# Minibinder designs against a Lentzea AMIN-like domain-containing protein

Target sequence: MKRFAAALIAVGTALSVVPQAAAAEYAELTNVRTGRHATFDRVVFDLTGGQPQDSASVVAQPENCGSGKPISAPGVEFLEVRLTPADAHGYTGSRNFTTPDLANVRSVVFTCDFEADLSIAIGLGRANAGYRAFFLTSPPRYVVDIDH

Starting binder sequence: MTEADKEALARAMRDAAAILNGQAPAQSPEFRRRTRETLLSLRKKYPNEPDFDDIEEILERLQ

Backbone model:
Amino acid sequence: MKRFAAALIAVGTALSVVPQAAAAEYAELTNVRTGRHATFDRVVFDLTGGQPQDSASVVAQPENCGSGKPISAPGVEFLEVRLTPADAHGYTGSRNFTTPDLANVRSVVFTCDFEADLSIAIGLGRANAGYRAFFLTSPPRYVVDIDH
Amino acid sequence: MTEADKEALARAMRDAAAILNGQAPAQSPEFRRRTRETLLSLRKKYPNEPDFDDIEEILERLQ
């Protein structure tokens, strides 16, 4: 027996490792909606196409992704979300707006819409707010909740 | 809502998001079940609370 040959065949068990992250699929942003709830503010990014990859990080200052120049918007810090691959080329709303009716969210600012890299910063009135982000599919949308 | 229930809702919604996002610690059947039960209990206690908008799709995904 090449005892290690049996181990190589048993490497099939390592091949079972793959939960398929569904391959990231191109999405297009068509609308941004906001709403105040009793315990959180919600920002909804309405999508068409598939489900991209997402990430989020807190930054002190939103910046244009091409020029690196700071973008002026209300917030003591910003939750920047990134969708890849995605774009907002068909989106016709404002790309820099304030949200005076929300409890913690102060602004929404597009920071990148270039080469399938879509990023949007959410200005916050309080630092260290809890948040969550997740996709829903009926209809397709990316939901960001920011705790009050 | 009471402050305790607000905290429970915030935690349950973060846990639900972790499950929906496929995060590894959140994938146990027991964690999924407890998260779903907490949300159902809070929704029953506060049936007209707008914090439960979109909750049906979330609850279905937690099954």
């Amino acid at each position: 027996m090449k005892r290690f040959a049996a181990a190589l065949i048993a490497v099939g068990t390592a091949l079972s490792v793959v939960p398929q992250a569904a391959a990231a699929e191109y999405a297009e942003l068509t609308n941004v909606r906001t709403g105040r709830h009793a315990t959180f503010d919600r920002v909804v990014f309405d999508l068409t196409g598939g489900q991209p990859q997402d990430s989020a990080s807190v930054v002190a200052q939103p910046e244009n992704c091409g020029s690196g120049k700071p973008i002026s918007a209300p917030g003591v810090e910003f939750l920047e979300v990134r969708l890849t691959p995605a774009d907002a080329h068909g989106y016709t709303g404002s790309r820099n707006f304030t949200t005076p009716d929300l409890a913690n969210v102060r602004s929404v600012v597009f920071t990148c819409d270039f080469e399938a890299d879509l990023s949007i910063a959410i200005g916050l009135g309080r630092a260290n707010a809890g948040y969550r982000a997740f996709f829903l599919t009926s209809p397709p949308r990316y939901v960001v909740d920011i705790d009050h | 809502m009471t402050e305790a229930d607000k905290e429970a809702l915030a935690r349950a919604m973060r846990d639900a998001a972790a499950i929906l996002n496929g995060q590894a610690p959140a994938q146990s059947p027991e964690f999924r079940r407890r998260t779903r039960e907490t949300l159902l209990s809070l929704r029953k206690k506060y049936p007209n609370e707008p914090d439960f908008d979109d909750i049906e799709e979330i609850l279905e995904r937690l099954q």

All structures and binding outcomes here were predicted by computation, and none was measured in an experiment.

## 1. M1N, L20F, E57T

Together, M1N, L20F and E57T ranked far below the starting design, which remained the template. The variant could not be placed reliably on the target. In the template, binder M1 grazed target T39, and L20 in helix 1 rested against target F134. Binder E57 in helix 3 formed a salt bridge with target R141 and hydrogen bonds with the T137–S138 loop. Short, neutral threonine could not supply that salt bridge, though the other changes may also have contributed.

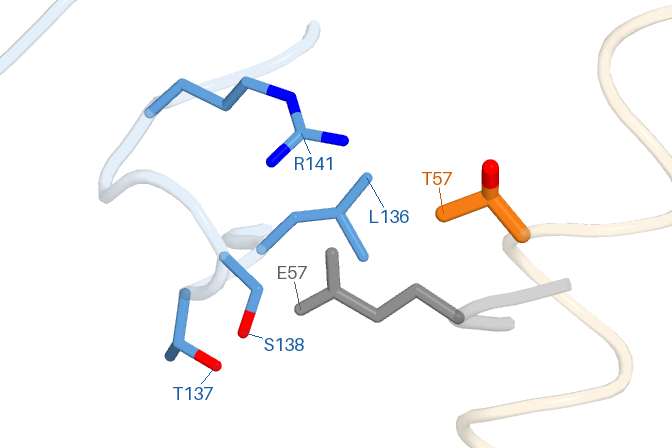
E57T overlaid on the template's pose near target L136, T137, S138 and R141, with the old side chain gray, the new one orange and target residues blue. Throughout, dashed lines are the polar contacts of just the one model drawn; a bond that most other predictions lack is treated as absent in the text.

## 2. E57W

The calculation strongly disfavored E57W, and no dependable binding pose emerged. Besides its polar contacts, binder E57 had lain against target L136 and S138. Tryptophan offers more surface but no negative charge, so the result suggested that this site needed a carboxylate, had little room for a large ring, or both.

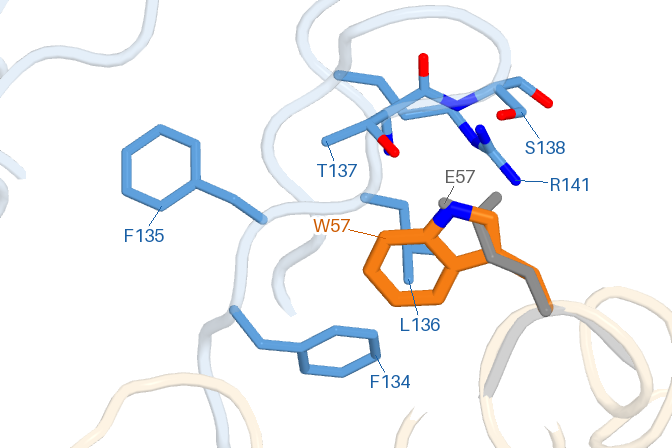
E57W overlaid on the template's pose, beside target F134 through S138 and R141.

## 3. A10S, P25Q

A10S with P25Q ranked higher and became the new template. In helix 1, binder S10 only brushed target R132 and D147, as alanine had. Loop position 25 made no lasting target contact with either side chain. Elsewhere, binder D53 gained a hydrogen bond to target H37, but the contacts did not reveal which change mattered.

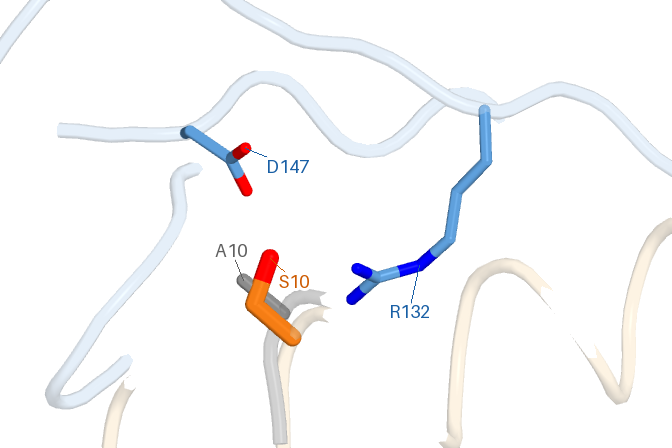
A10S beside target R132 and D147.

## 4. M13E, R14E, A17S

M13E, R14E and A17S, all in helix 1, ranked much lower, leaving the pose uncertain. Binder M13 had lain against target R132, R14 had formed a salt bridge with target D147, and A17 had touched target F134. Reversing the charge at 14 probably turned attraction into repulsion, while the other changes made nonpolar contact positions polar. Their effects could not be separated.

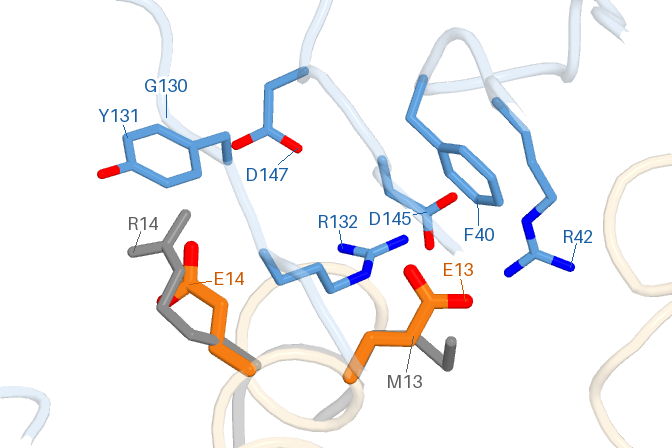
R14E and M13E overlaid on the template's pose, near target F40, R42, R132, D145 and D147.

## 5. N21F

On its own, N21F was heavily disfavored by the calculation, which found no convincing pose. Binder N21, in helix 1, had hydrogen-bonded to the backbone of target A133 while resting against F134. An amide suits the exposed backbone of a strand, and a bulkier phenyl ring with no polar groups was probably a poor substitute.

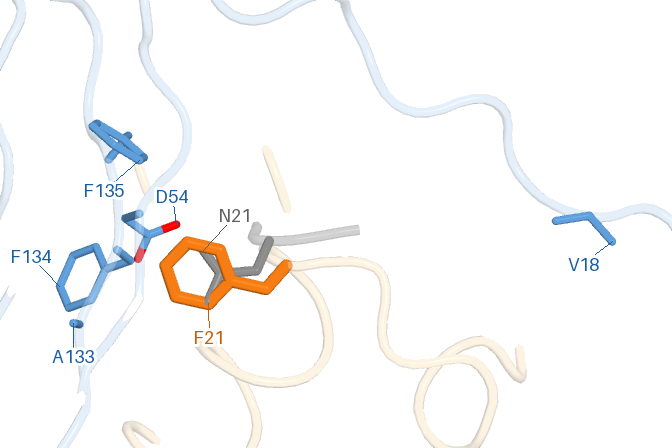
N21F with target A133, F134 and F135.

## 6. Q23L

The loop change Q23L ranked far lower, and the predicted placement became unreliable. Binder Q23 had made no consistent contact with the target, so the contacts did not explain the loss.

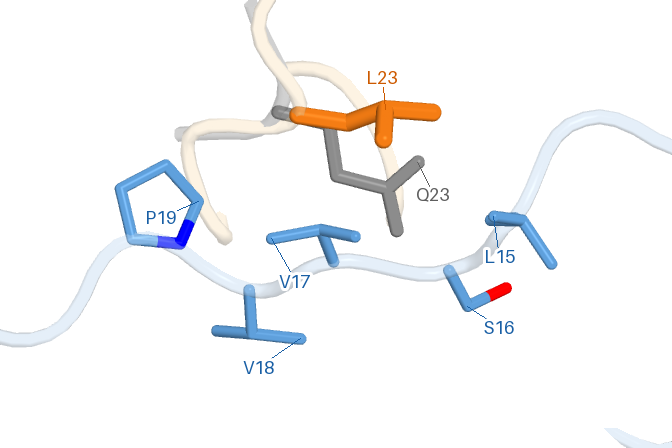
Q23L overlaid on the template's pose, near target L15 through P19.

## 7. D51N, D54S, I58Y

The calculation strongly disfavored the combination of D51N, D54S and I58Y and did not settle on a pose. Binder loop residue D51 had hydrogen-bonded to the backbone of target A38 and T39 and to the T39 side chain. Binder D54 had formed salt bridges with target R42 and R141, while I58 in helix 3 lay against target F134. Removing negative charge opposite the arginines was a plausible cause, as was crowding by tyrosine.

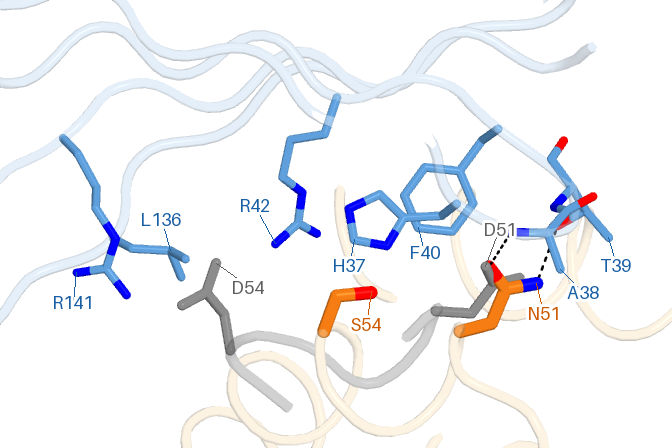
D51N and D54S with target H37 through F40, R42, L136 and R141.

## 8. R14K, E49R, R61F

A design carrying R14K, E49R and R61F ranked lower than the template. Despite keeping a positive charge, binder K14 lost the salt bridge to target D147 and merely skimmed R132. In helix 3, binder F61 gave up arginine's hydrogen bond to the target F135 backbone. Loop position 49 stayed in slight contact with target A38, but nearby binder D51 lost its hold on target T39. Any of these losses could have counted.

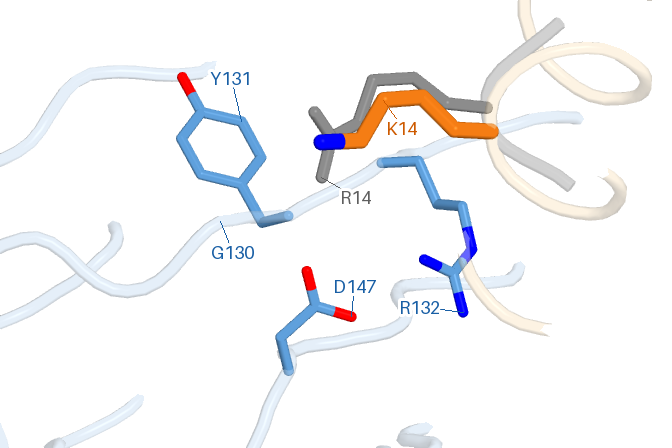
R14K with target G130, Y131, R132 and D147.

## 9. D53E

D53E was favored by the calculation and was carried into the template. Like aspartate, binder loop residue E53 lay against target H37 and hydrogen-bonded to it, and its backbone still bonded to target R42. It also gained a salt bridge with R42. The extra methylene probably let the same negative charge reach the arginine.

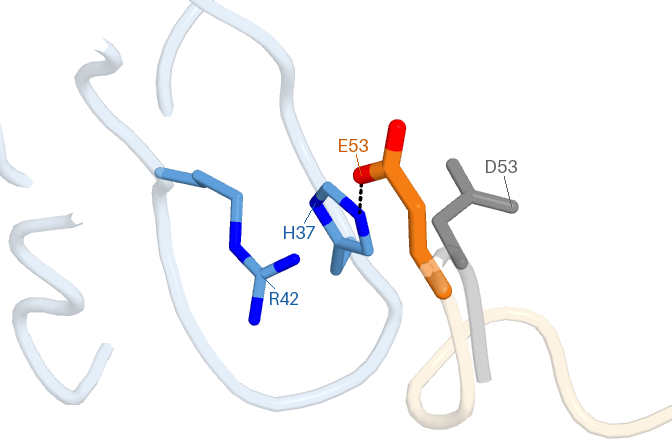
D53E with target H37 and R42.

## 10. S10M, M13Y

S10M and M13Y together ranked far lower. Binder M10 pressed against target D147, which serine had only grazed, and Y13 lay against target R132 as methionine had. The contacts gave no clear cause, although a nonpolar side chain covering a carboxylate, or added bulk along helix 1, may have been costly.

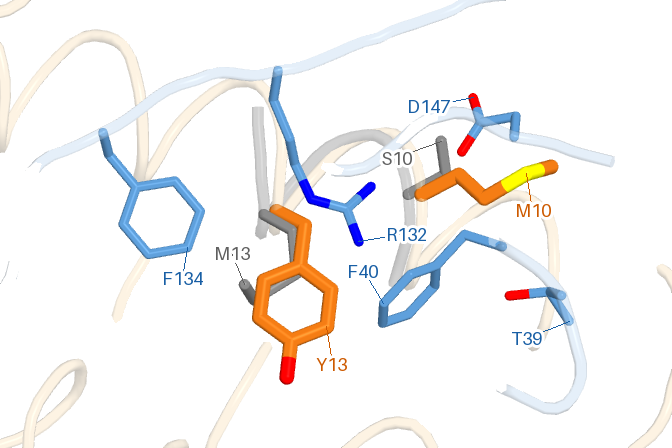
M13Y and S10M with target T39, F40, R132, F134 and D147.

## 11. S10G, M13L, R61Q

With S10G, M13L and R61Q, the ranking was essentially unchanged, and the template was kept. Binder G10 had no regular target contact, while L13 preserved the contact with target R132. Binder Q61 lost the bond to the target F135 backbone and only brushed F135 through T137. Elsewhere, binder N21 gained a hydrogen bond to target D54, and binder E57 lost one to the target T137 side chain. Leucine at 13 and glutamine at 61 seemed tolerable, at least in this combination.

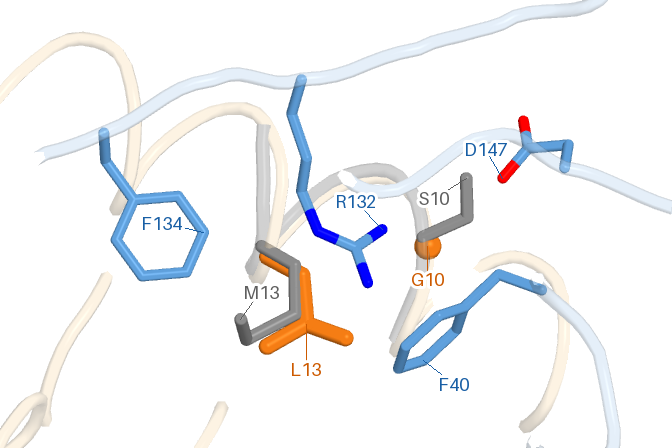
M13L and S10G with target F40, R132, F134 and D147.

## 12. A17M, E57R

The pair A17M and E57R was strongly disfavored, yielding no trustworthy pose. Binder A17 had fitted against target F134, where methionine may have been too large. E57R put a positive charge in place of the salt-bridge partner of target R141. Like threonine and tryptophan before it, arginine lacked the carboxylate that this site appeared to prefer.

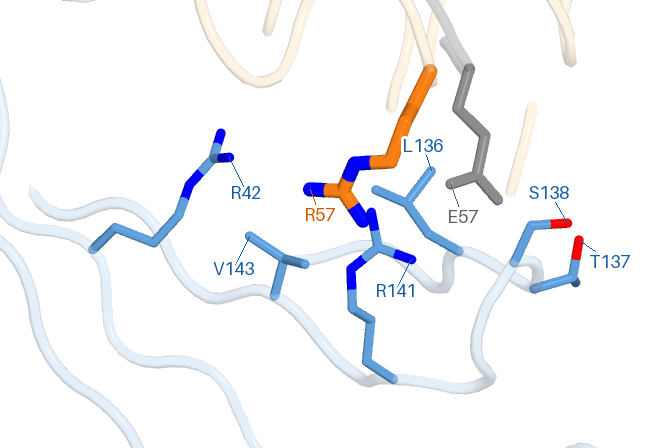
E57R overlaid on the template's pose, near target R42, L136, T137, S138 and R141.

## 13. R14E, A17F

R14E combined with A17F ranked much lower, with the binder's position left in doubt. Binder R14 had rested against target R132 and paired with D147, which glutamate would be expected to repel. Phenylalanine added considerable bulk where binder A17 had met target F134. Either change could have disrupted the fit of helix 1.

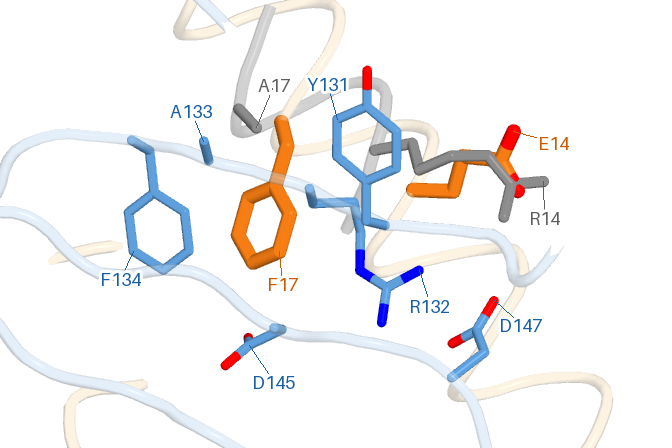
A17F and R14E with target Y131 through F134, D145 and D147.

## 14. L9Y

L9Y alone ranked about level with the template and was not adopted. In helix 1, binder L9 had made no lasting target contact, and tyrosine reached target F40 and R132 only lightly. Binder M13 gained contact with target F134, binder E53 with target R42, and binder N21 bonded to target D54. Meanwhile, binder D51 no longer nestled against target T39, and binder E57 lost its bond to the target T137 side chain. The gains and losses may have cancelled.

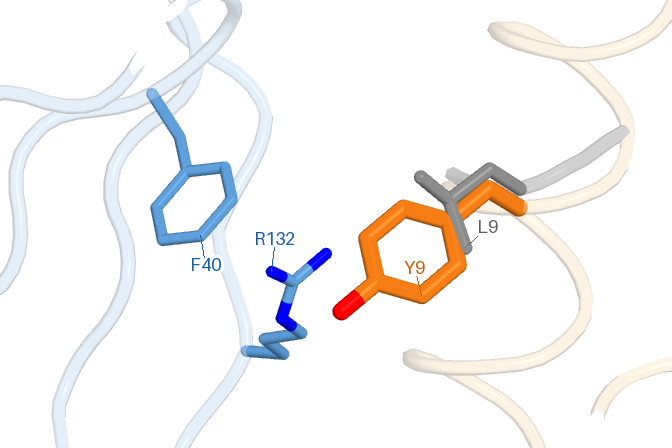
L9Y with target F40 and R132.

## 15. L9Y, E49S, L62I

The calculation favored L9Y together with E49S and L62I, and this design became the template. Binder Y9 now sat against the ring of target F40. Loop residue S49 grazed target A38 as glutamate had, and position 62 in helix 3 still made no regular target contact.

Binder S10 gained a hydrogen bond to target D147, M13 reached target F134, and P50 met target H37, although binder N21 lost contact with F134. Since L9Y alone had made little difference, one or both of the other changes probably helped, perhaps by adjusting how the binder sat.

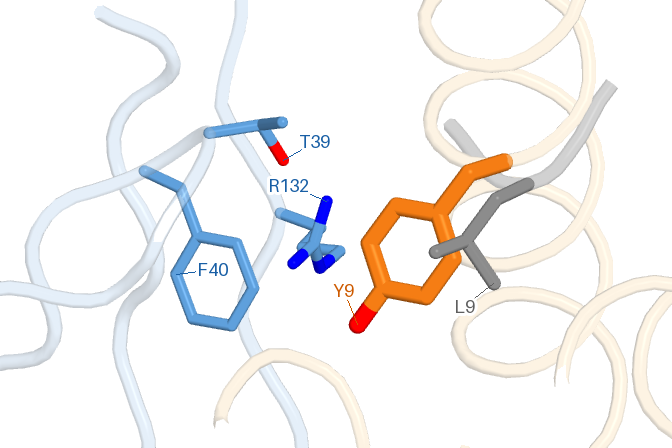
L9Y with target T39, F40 and R132.

## 16. E56P

E56P ranked lower. Neither side chain at binder position 56 made a persistent target contact, yet binder S10 and R14 both lost their links to target D147, and P50 left target H37. Binder A17 gained contact with target R132, and binder D51 with target H37. Proline restricts the backbone and lacks an amide hydrogen, so it may have distorted helix 3 and disturbed the interface indirectly.

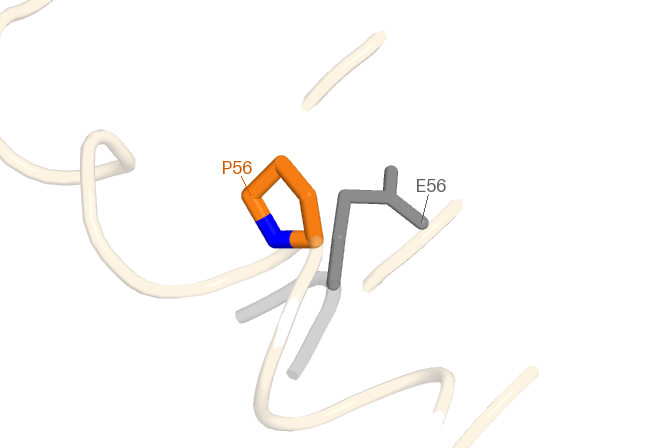
E56P, with no target residue close enough to be drawn.

## 17. M13W, D51Q

M13W with D51Q was heavily disfavored by the calculation. The pose shifted, and binder W13 lay against target F40 instead of R132 and F134. Binder Q51 touched target H37 and A38 and kept a bond to the A38 backbone, while its own backbone bonded to H37, but it lost target T39 and F40. The links from binder S10 and R14 to target D147 also disappeared, as did the contact of P50 with target H37. Either larger side chain may have displaced the binder.

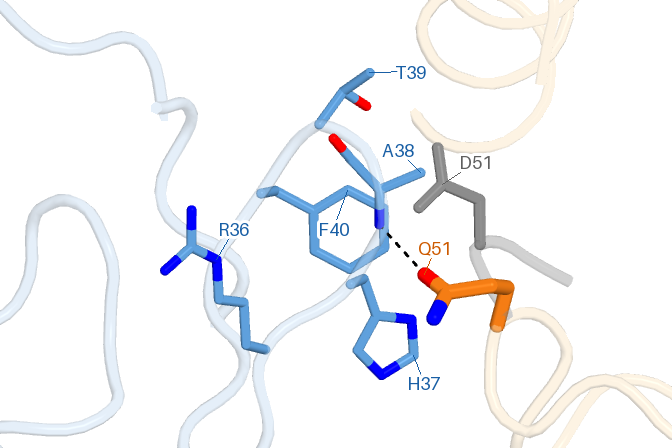
D51Q with target R36 through F40.

## 18. M1Q, S10N, E53I

M1Q, S10N and E53I ranked far below the template and produced no reliable pose. Binder M1 had only skimmed target T39, whereas S10 had hydrogen-bonded to target D147. Isoleucine could not reproduce the side-chain bonds from binder E53 to target H37 and R42. That loss was a plausible cause, though it was not tested separately.

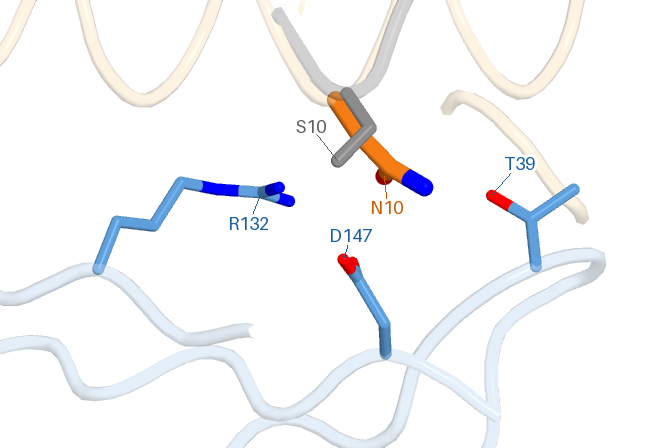
S10N overlaid on the template's pose, near target T39, R132 and D147.

## The best design

Design 15 was the best overall, ranking far above the start with a confidently predicted interface. It carried L9Y, A10S, P25Q, E49S, D53E and L62I.

Final binder sequence: MTEADKEAYSRAMRDAAAILNGQAQAQSPEFRRRTRETLLSLRKKYPNSPDFEDIEEILERIQ

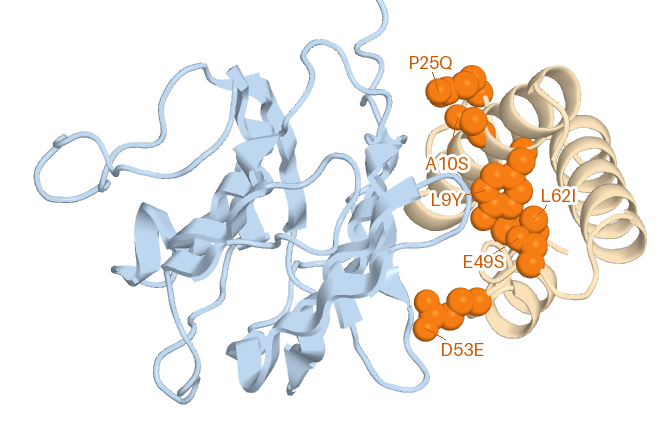
The whole final complex, with the target pale blue, the binder pale orange and side chains that differ from the start shown as orange spheres.

## What this target wants from a binder

The predictions favored acidic side chains in the binder's loop and helix 3. D51 held the target A38–T39 backbone, E53 reached target H37 and R42, D54 paired with target R42 and R141, and E57 engaged target R141 and the T137–S138 loop. Single changes supported glutamate at 53 and 57, while the case for D51 and D54 rested on contacts and combined changes.

Around target F134, the predictions favored modest nonpolar side chains: binder M13, A17, L20 and I58, with leucine apparently tolerated at 13. Binder Y9 covered target F40, though it brought no gain alone. Among polar positions, the best design used S10 and R14 against target D147 and N21 against the target A133 backbone. Binder R61 bonded to the target F135 backbone but appeared more replaceable.

The predictions argued against removing the acidic groups, reversing the charge at 14, or placing large aromatic rings at 13, 17, 20, 21, 57 or 58, although only the rings at 21 and 57 were tested alone. They also disfavored leucine at 23 and proline at 56, so a position without target contacts was not necessarily free to change.